Tuning a nanobody against a bacterial DUF4911 protein

The target is a bacterial DUF4911 domain-containing protein, and the sequence used here may be just one domain of it.

Target sequence: MIFKLIDDNKKVKMVKKYYKLKRKDISIIQFIIEGYEGMATVTTTDPRAAIIQVSIIPDFLSEIKNVINDLKNKYQMEEINYPEKQQQV

Starting nanobody: QVKLEESGGGLVQAGGSLRLSCAASGSTSSIEEMGWFRQAPGKEREFVADITLGDGTTYYADSVKGRFTIYRDNYKNTVYLQMNSLKPEDTAVYYCNAFDSSTRRFYWGQGTQVTVSS

Modelled complex:
């Protein structure tokens, strides 16, 4: 919390990307991506469907894309669209 | 936030047994899953076993099926990994983790070393 208060005047719009994984890989992928400190965070958007959100600082988008591309060589990771559903009439 | 403390690691002869423990403390009311991973020198961290705390469902990596058993204490946020018929290739740092549904994140312990001598 204190770190966020110090940064209130430097808000950064994060780039959010969503991936479908195997359930057993979620925690490893979180660990690996967050090992690149200060570049991205990972949360689990849907634990039952094994969907994660990668929230990326824009300045590091290319670095995180490279990390994810390398991870796709070993892990099943499918980038998906995860838009908020439109309100229906 | 949840904190995880592993214990029970050590040196054991091939064919022997160890039991690892992982105690969860702090904000534990939203933990839905706990599990074990391991990392050998020069290798990536790999899945070993997990347990869903709600219904007790377990999963195992193929390399440990029939030798390792994950189970929990029903009245504590403590998970155990019974490791039998240990092999030198089981040598690794074993990490506990837990999924917290309120934060939607996995949390990791510091690891405990298991060394299996031939």
């Amino acid at each position: 919390m204190i770190f966020k208060l110090i940064d209130d005047n430097k808000k950064v719009k994060m780039v959010k990307k969503y991936y479908k994984l195997k359930r057993k890989d979620i925690s490893i992928i979180q660990f690996i991506i967050e090992g690149y400190e200060g570049m991205a965070t990972v949360t689990t958007t849907d634990p039952r469907a094994a969907i994660i959100q990668v929230s990326i600082i824009p300045d590091f988008l290319s670095e995180i894309k490279n990390v994810i591309n390398d991870l796709k060589n070993k892990y099943q990771m499918e980038e998906i669209n995860y838009p908020e559903k439109q309100q229906q009439v | 936030q949840v904190k995880l403390e592993e214990s029970g690691g050590g040196l054991v002869q091939a064919g022997g047994s160890l039991r690892l423990s992982c105690a969860a403390s702090g904000s534990t009311s939203s933990i839905e899953e706990m599990g074990w991973f391991r990392q050998a020198p020069g290798k990536e961290r790999e899945f070993v076993a997990d347990i869903t705390l709600g219904d007790g469902t377990t999963y195992y990596a193929d390399s440990v099926k029939g030798r390792f058993t994950i189970y929990r204490d029903n009245y504590k946020n403590t998970v155990y990994l019974q490791m039998n018929s240990l092999k030198p290739e089981d040598t690794a740092v074993y990490y506990c983790n837990a999924f917290d549904s309120s934060t939607r994140r996995f949390y990791w312990g510091q690891g405990t070393q298991v060394t299996v001598s031939s």

The site on the target spans a helical stretch from R23 to E34, a strand from V42 to T44, the loop residues P47 and R48, and a patch at K74 and Y75. Both chains are numbered sequentially, without an antibody numbering scheme. All structures and binding effects here are computed, not measured, and may be mistaken.

Every mutation is in the nanobody. Each mutant is built from and compared with the template, meaning the best design so far.

1. What does E33D/R105E do to the starting design? Prediction: it is expected to hurt badly. In the template, E33 in CDR1 forms a salt bridge with target R23, while R105 in CDR3 pairs with target E34 and hydrogen bonds to the V42 backbone. The mutant has no reliable docked structure. Placing an acid opposite E34 is a plausible cause, though the shorter D33 may contribute.

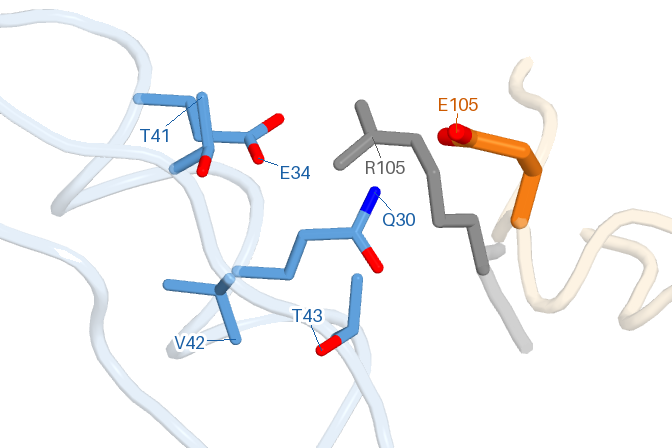
R105E laid onto the template's pose near target E34, V42 and T43, with the old side chain gray, the new one orange and target residues blue. Each close-up shows one of several predicted models, with close polar atoms joined by dashes; a bond that most other predictions lack is treated as absent in the text.

2. How does T52F in CDR2 fare? Prediction: the modelled interface improves. The threonine has no lasting contact, whereas the phenylalanine lies against target R23 and R48, and arginine side chains make good partners for an aromatic face. Nanobody D50 also gains a salt bridge with R23, although R104 loses side-chain packing against target T44. This mutant becomes the template.

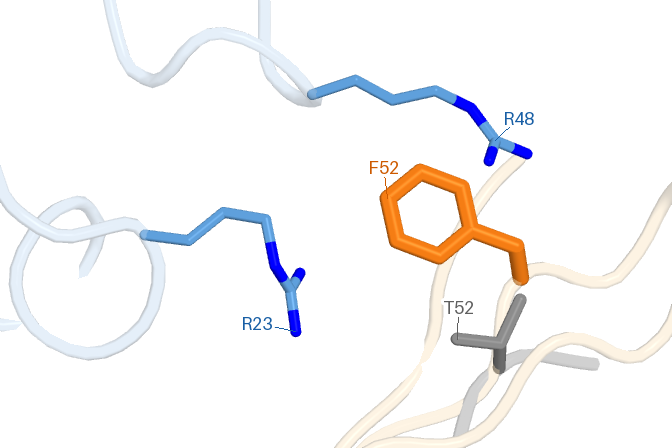
T52F with target R23 and R48.

3. What comes of Y59P/N97R? Prediction: the mutant is less likely to bind, by the model. In CDR3, R97 keeps the hydrogen bond that N97 makes to target S27. In CDR2, however, proline gives up the tyrosine's contact with target R23, and nanobody E33 and D50 both lose their salt bridges to that arginine. Disruption around R23 may be the cost, but neither mutation is tested alone.

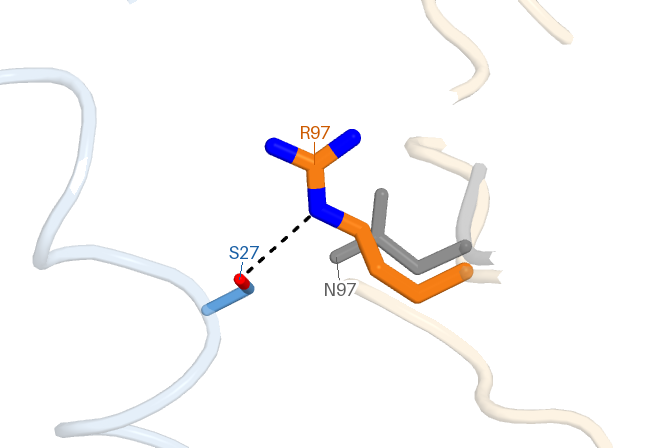
N97R beside target S27.

4. And D55T/F99P? Prediction: binding is predicted to diminish sharply. The template's D55 in CDR2 pairs with target R48, and its F99 in CDR3 rests on target T44 and P47. The model cannot place the mutant with confidence. Proline both removes the aromatic ring and constrains the backbone, either of which could unsettle CDR3, but the threonine's share is unknown.

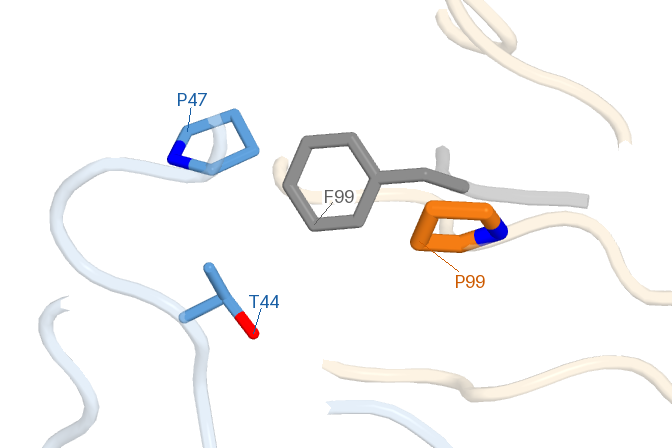
F99P laid onto the template's pose, with target T44 and P47.

5. What happens when F52Y adds a hydroxyl to the CDR2 ring? Prediction: it is expected to hurt. Phenylalanine touches both target R23 and R48, while tyrosine keeps only R23. The extra polar group may keep the ring from settling between the two, so F52 stays.

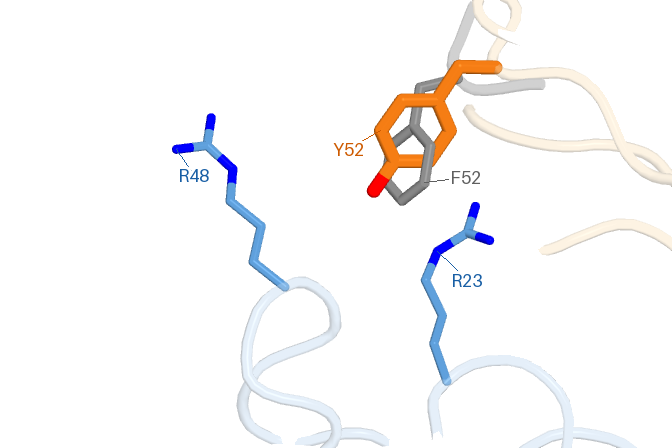
F52Y with target R23 and R48.

6. What is the effect of F99N? Prediction: the modelled interface deteriorates greatly. Where phenylalanine covers target T44 and P47, asparagine only grazes P47. This single mutation suggests that the patch needs a broad nonpolar surface, which a small amide cannot supply.

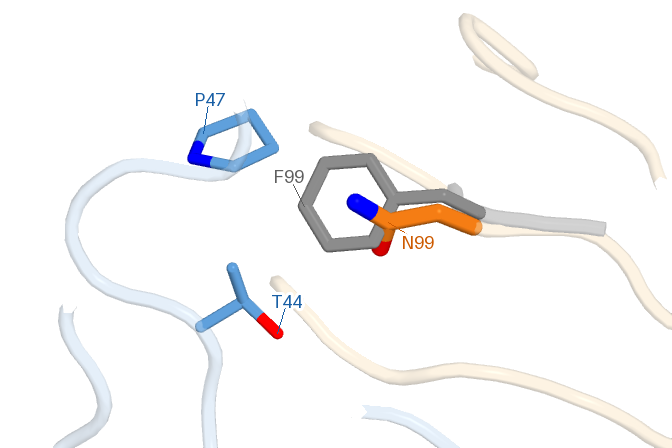
F99N with target T44 and P47.

7. Where does R104N/R105N lead? Prediction: it is predicted to impair binding severely. In the template, R104 leans on target T43 and shares a backbone hydrogen bond with T44, while R105 engages target E34 and V42. No dependable binding arrangement emerges for the mutant. Asparagine can still bond through its backbone, so the lost charge and reach are likelier explanations.

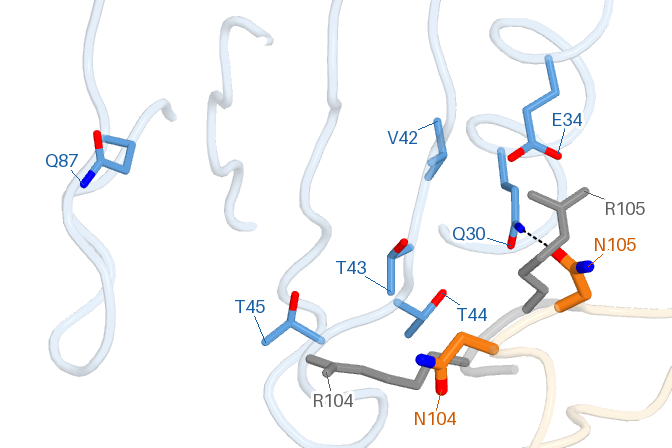
R104N/R105N with target residues including E34, V42, T43 and T44.

8. How about D55F/F99L? Prediction: by the model, this mutant is much less likely to bind. F55 loses the aspartate's salt bridge to target R48 and finds no stable replacement. L99 reaches target P47 but no longer T44. New contacts from nanobody R45 to target I28 and from R104 to T44 do not compensate. Leucine may be greasy enough yet the wrong shape, although the paired change leaves that uncertain.

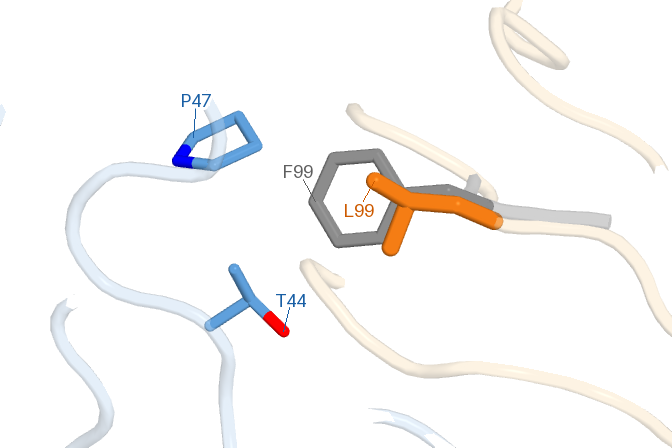
F99L with target T44 and P47.

9. What does the model make of F99M/R105Y? Prediction: a steep drop in binding is expected. A flexible chain replaces the ring lying on target T44 and P47, and a neutral ring replaces the positive partner of target E34. The mutant's placement is too uncertain to read contacts from, and either change could be responsible.

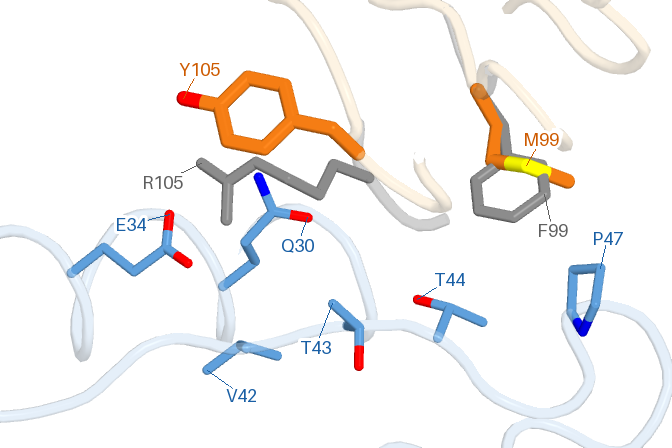
F99M/R105Y laid onto the template's pose, with target residues including E34, T44 and P47.

10. How does F52Y/F106D compare? Prediction: it is expected to hurt a great deal. F106 in CDR3 normally sits against target I26 and S27, with a backbone hydrogen bond to Q30, but this mutant yields no trustworthy complex. F52Y alone is less damaging, which suggests that putting a small acid against the nonpolar I26 adds to the harm.

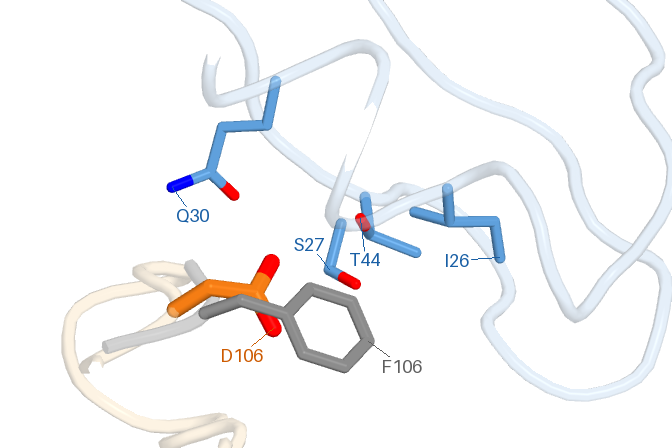
F106D laid onto the template's pose, with target I26, S27, Q30 and T44.

11. What follows from E33L/F106Y? Prediction: the pair is predicted to boost binding. L33 trades the salt bridge with target R23 for a light touch. Y106 preserves the phenylalanine's contacts with target I26, S27 and Q30 and also reaches T44. That added reach may help, but the credit cannot be divided. Both mutations enter the template.

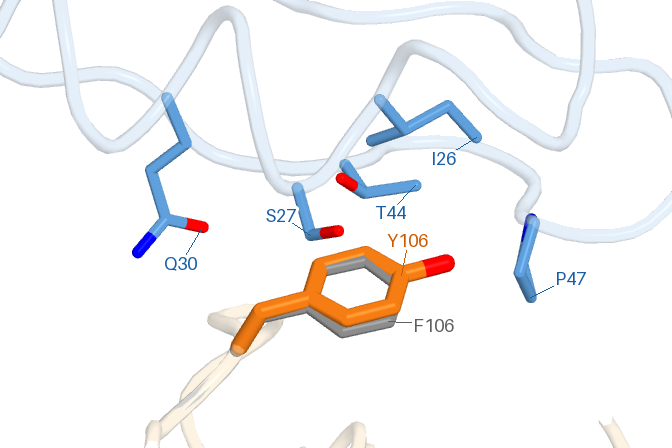
F106Y with target I26, S27, Q30, T44 and P47.

12. What does D55Q do on its own? Prediction: the modelled interface is about as good as before. The salt bridge to target R48 disappears, and glutamine makes no persistent contact. That ion pair apparently adds little, which points toward position 99 in mutants 4 and 8, though they carry different residues at 55. The template keeps D55.

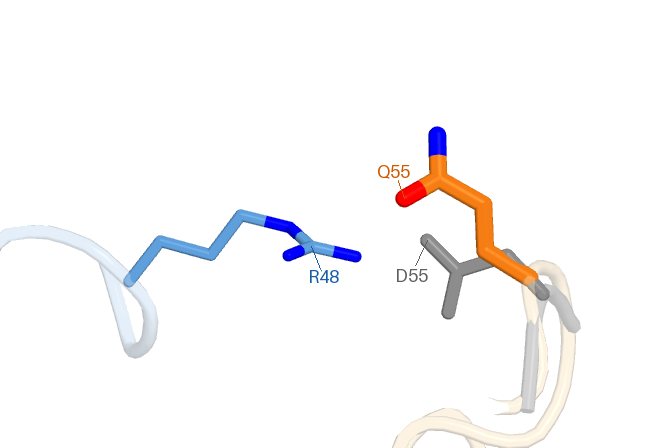
D55Q beside target R48.

13. How does N97Y/R104S turn out? Prediction: binding is predicted to diminish. S104 retains both the contact with target T43 and the backbone bond to T44. Y97 loses the asparagine's hydrogen bond to target S27 and gains nothing steady. The visible loss is at 97, but removing the charge at 104 could matter too.

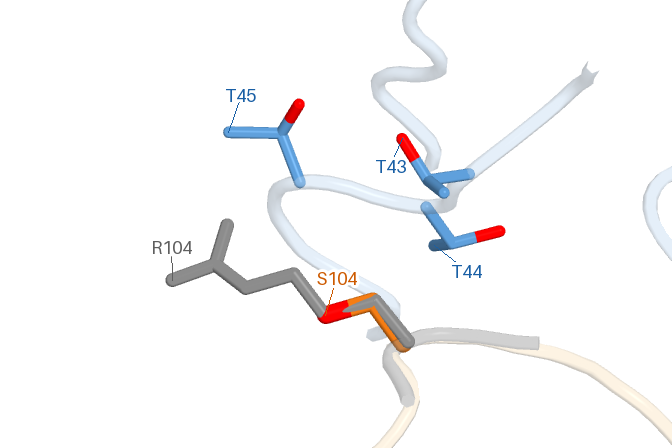
R104S with target T43, T44 and T45.

14. What about Y59G/R105K? Prediction: this mutant is more likely to bind, by the model. Lysine maintains the arginine's salt bridge with target E34 and its hydrogen bond to the V42 backbone. Glycine only brushes target R23, where tyrosine lay against it. These contacts do not explain the gain. Both mutations are carried forward.

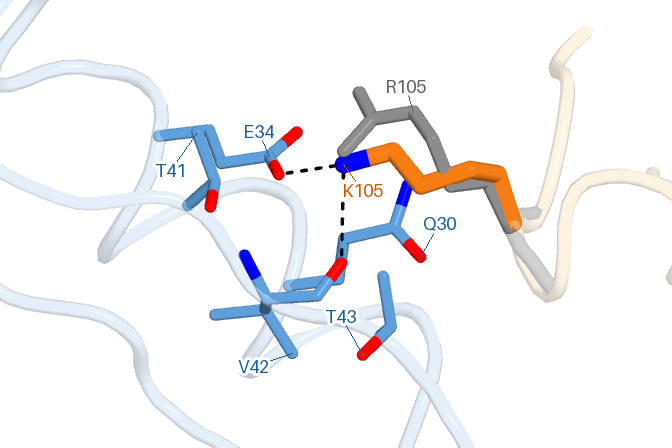
R105K with target residues including E34, V42 and T43.

15. What is the result of K105I/Y106R? Prediction: it is predicted to impair binding heavily. Isoleucine can supply neither the charge for target E34 nor a side-chain hydrogen bond to V42. Arginine puts a charge where a ring rested on target I26 and S27. The model finds no convincing docking, and both changes are plausible causes.

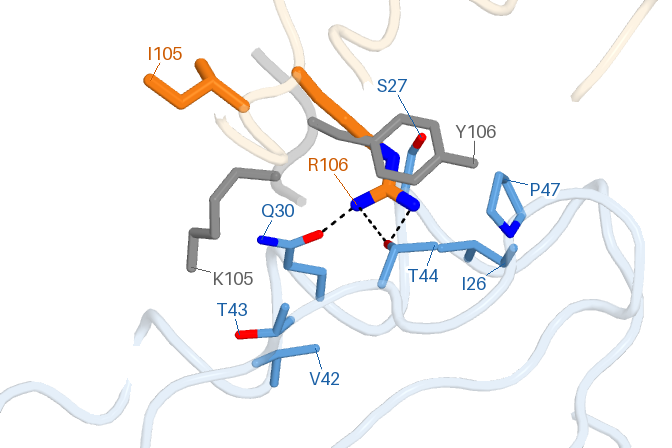
K105I/Y106R laid onto the template's pose, with target residues including I26, S27, V42 and T43.

16. What does E32Y in CDR1 bring? Prediction: it is expected to make little difference. Glutamate only skims target P47, while tyrosine rests against it and hydrogen bonds to target D46. The contacts do not show why this extra engagement brings no clear benefit, and E32 stays.

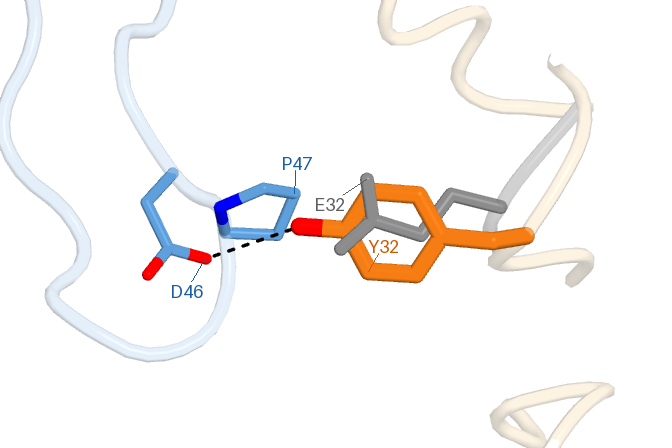
E32Y with target D46 and P47.

The best design overall is mutant 14, which carries E33L/T52F/Y59G/R105K/F106Y. It is predicted to bind far better than the starting nanobody, and its interface is modelled with confidence.

Final nanobody: QVKLEESGGGLVQAGGSLRLSCAASGSTSSIELMGWFRQAPGKEREFVADIFLGDGTTGYADSVKGRFTIYRDNYKNTVYLQMNSLKPEDTAVYYCNAFDSSTRKYYWGQGTQVTVSS

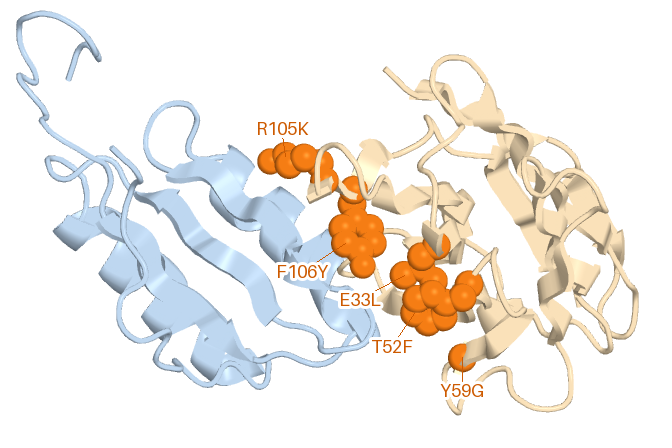
The whole final complex, with the target pale blue, the nanobody pale orange and side chains that differ from the start shown as orange spheres.

So what does this target want? In CDR3, the predictions favor phenylalanine at 99 over target T44 and P47, a long positive side chain at 105 facing target E34 and the V42 backbone, and an aromatic ring at 106 against target I26 and S27. The evidence is most direct for 99, since 105 and 106 change only in double mutants. They also favor keeping N97 for target S27, and R104, whose backbone pairs with the target's strand.

In CDR2, the model prefers phenylalanine at 52, spanning target R23 and R48, with D50 paired to R23. The salt bridges from 33 and 55 look dispensable, and a larger ring at 32 offers no clear gain. Framework residues F37, E44, F47 and W108 complete the modelled interface at target I28, K74, K24 and S27 respectively, but go untested.

The predictions argue against giving up the ring at 99, removing or reversing the charge at 105, placing a charge at 106, or adding a hydroxyl at 52.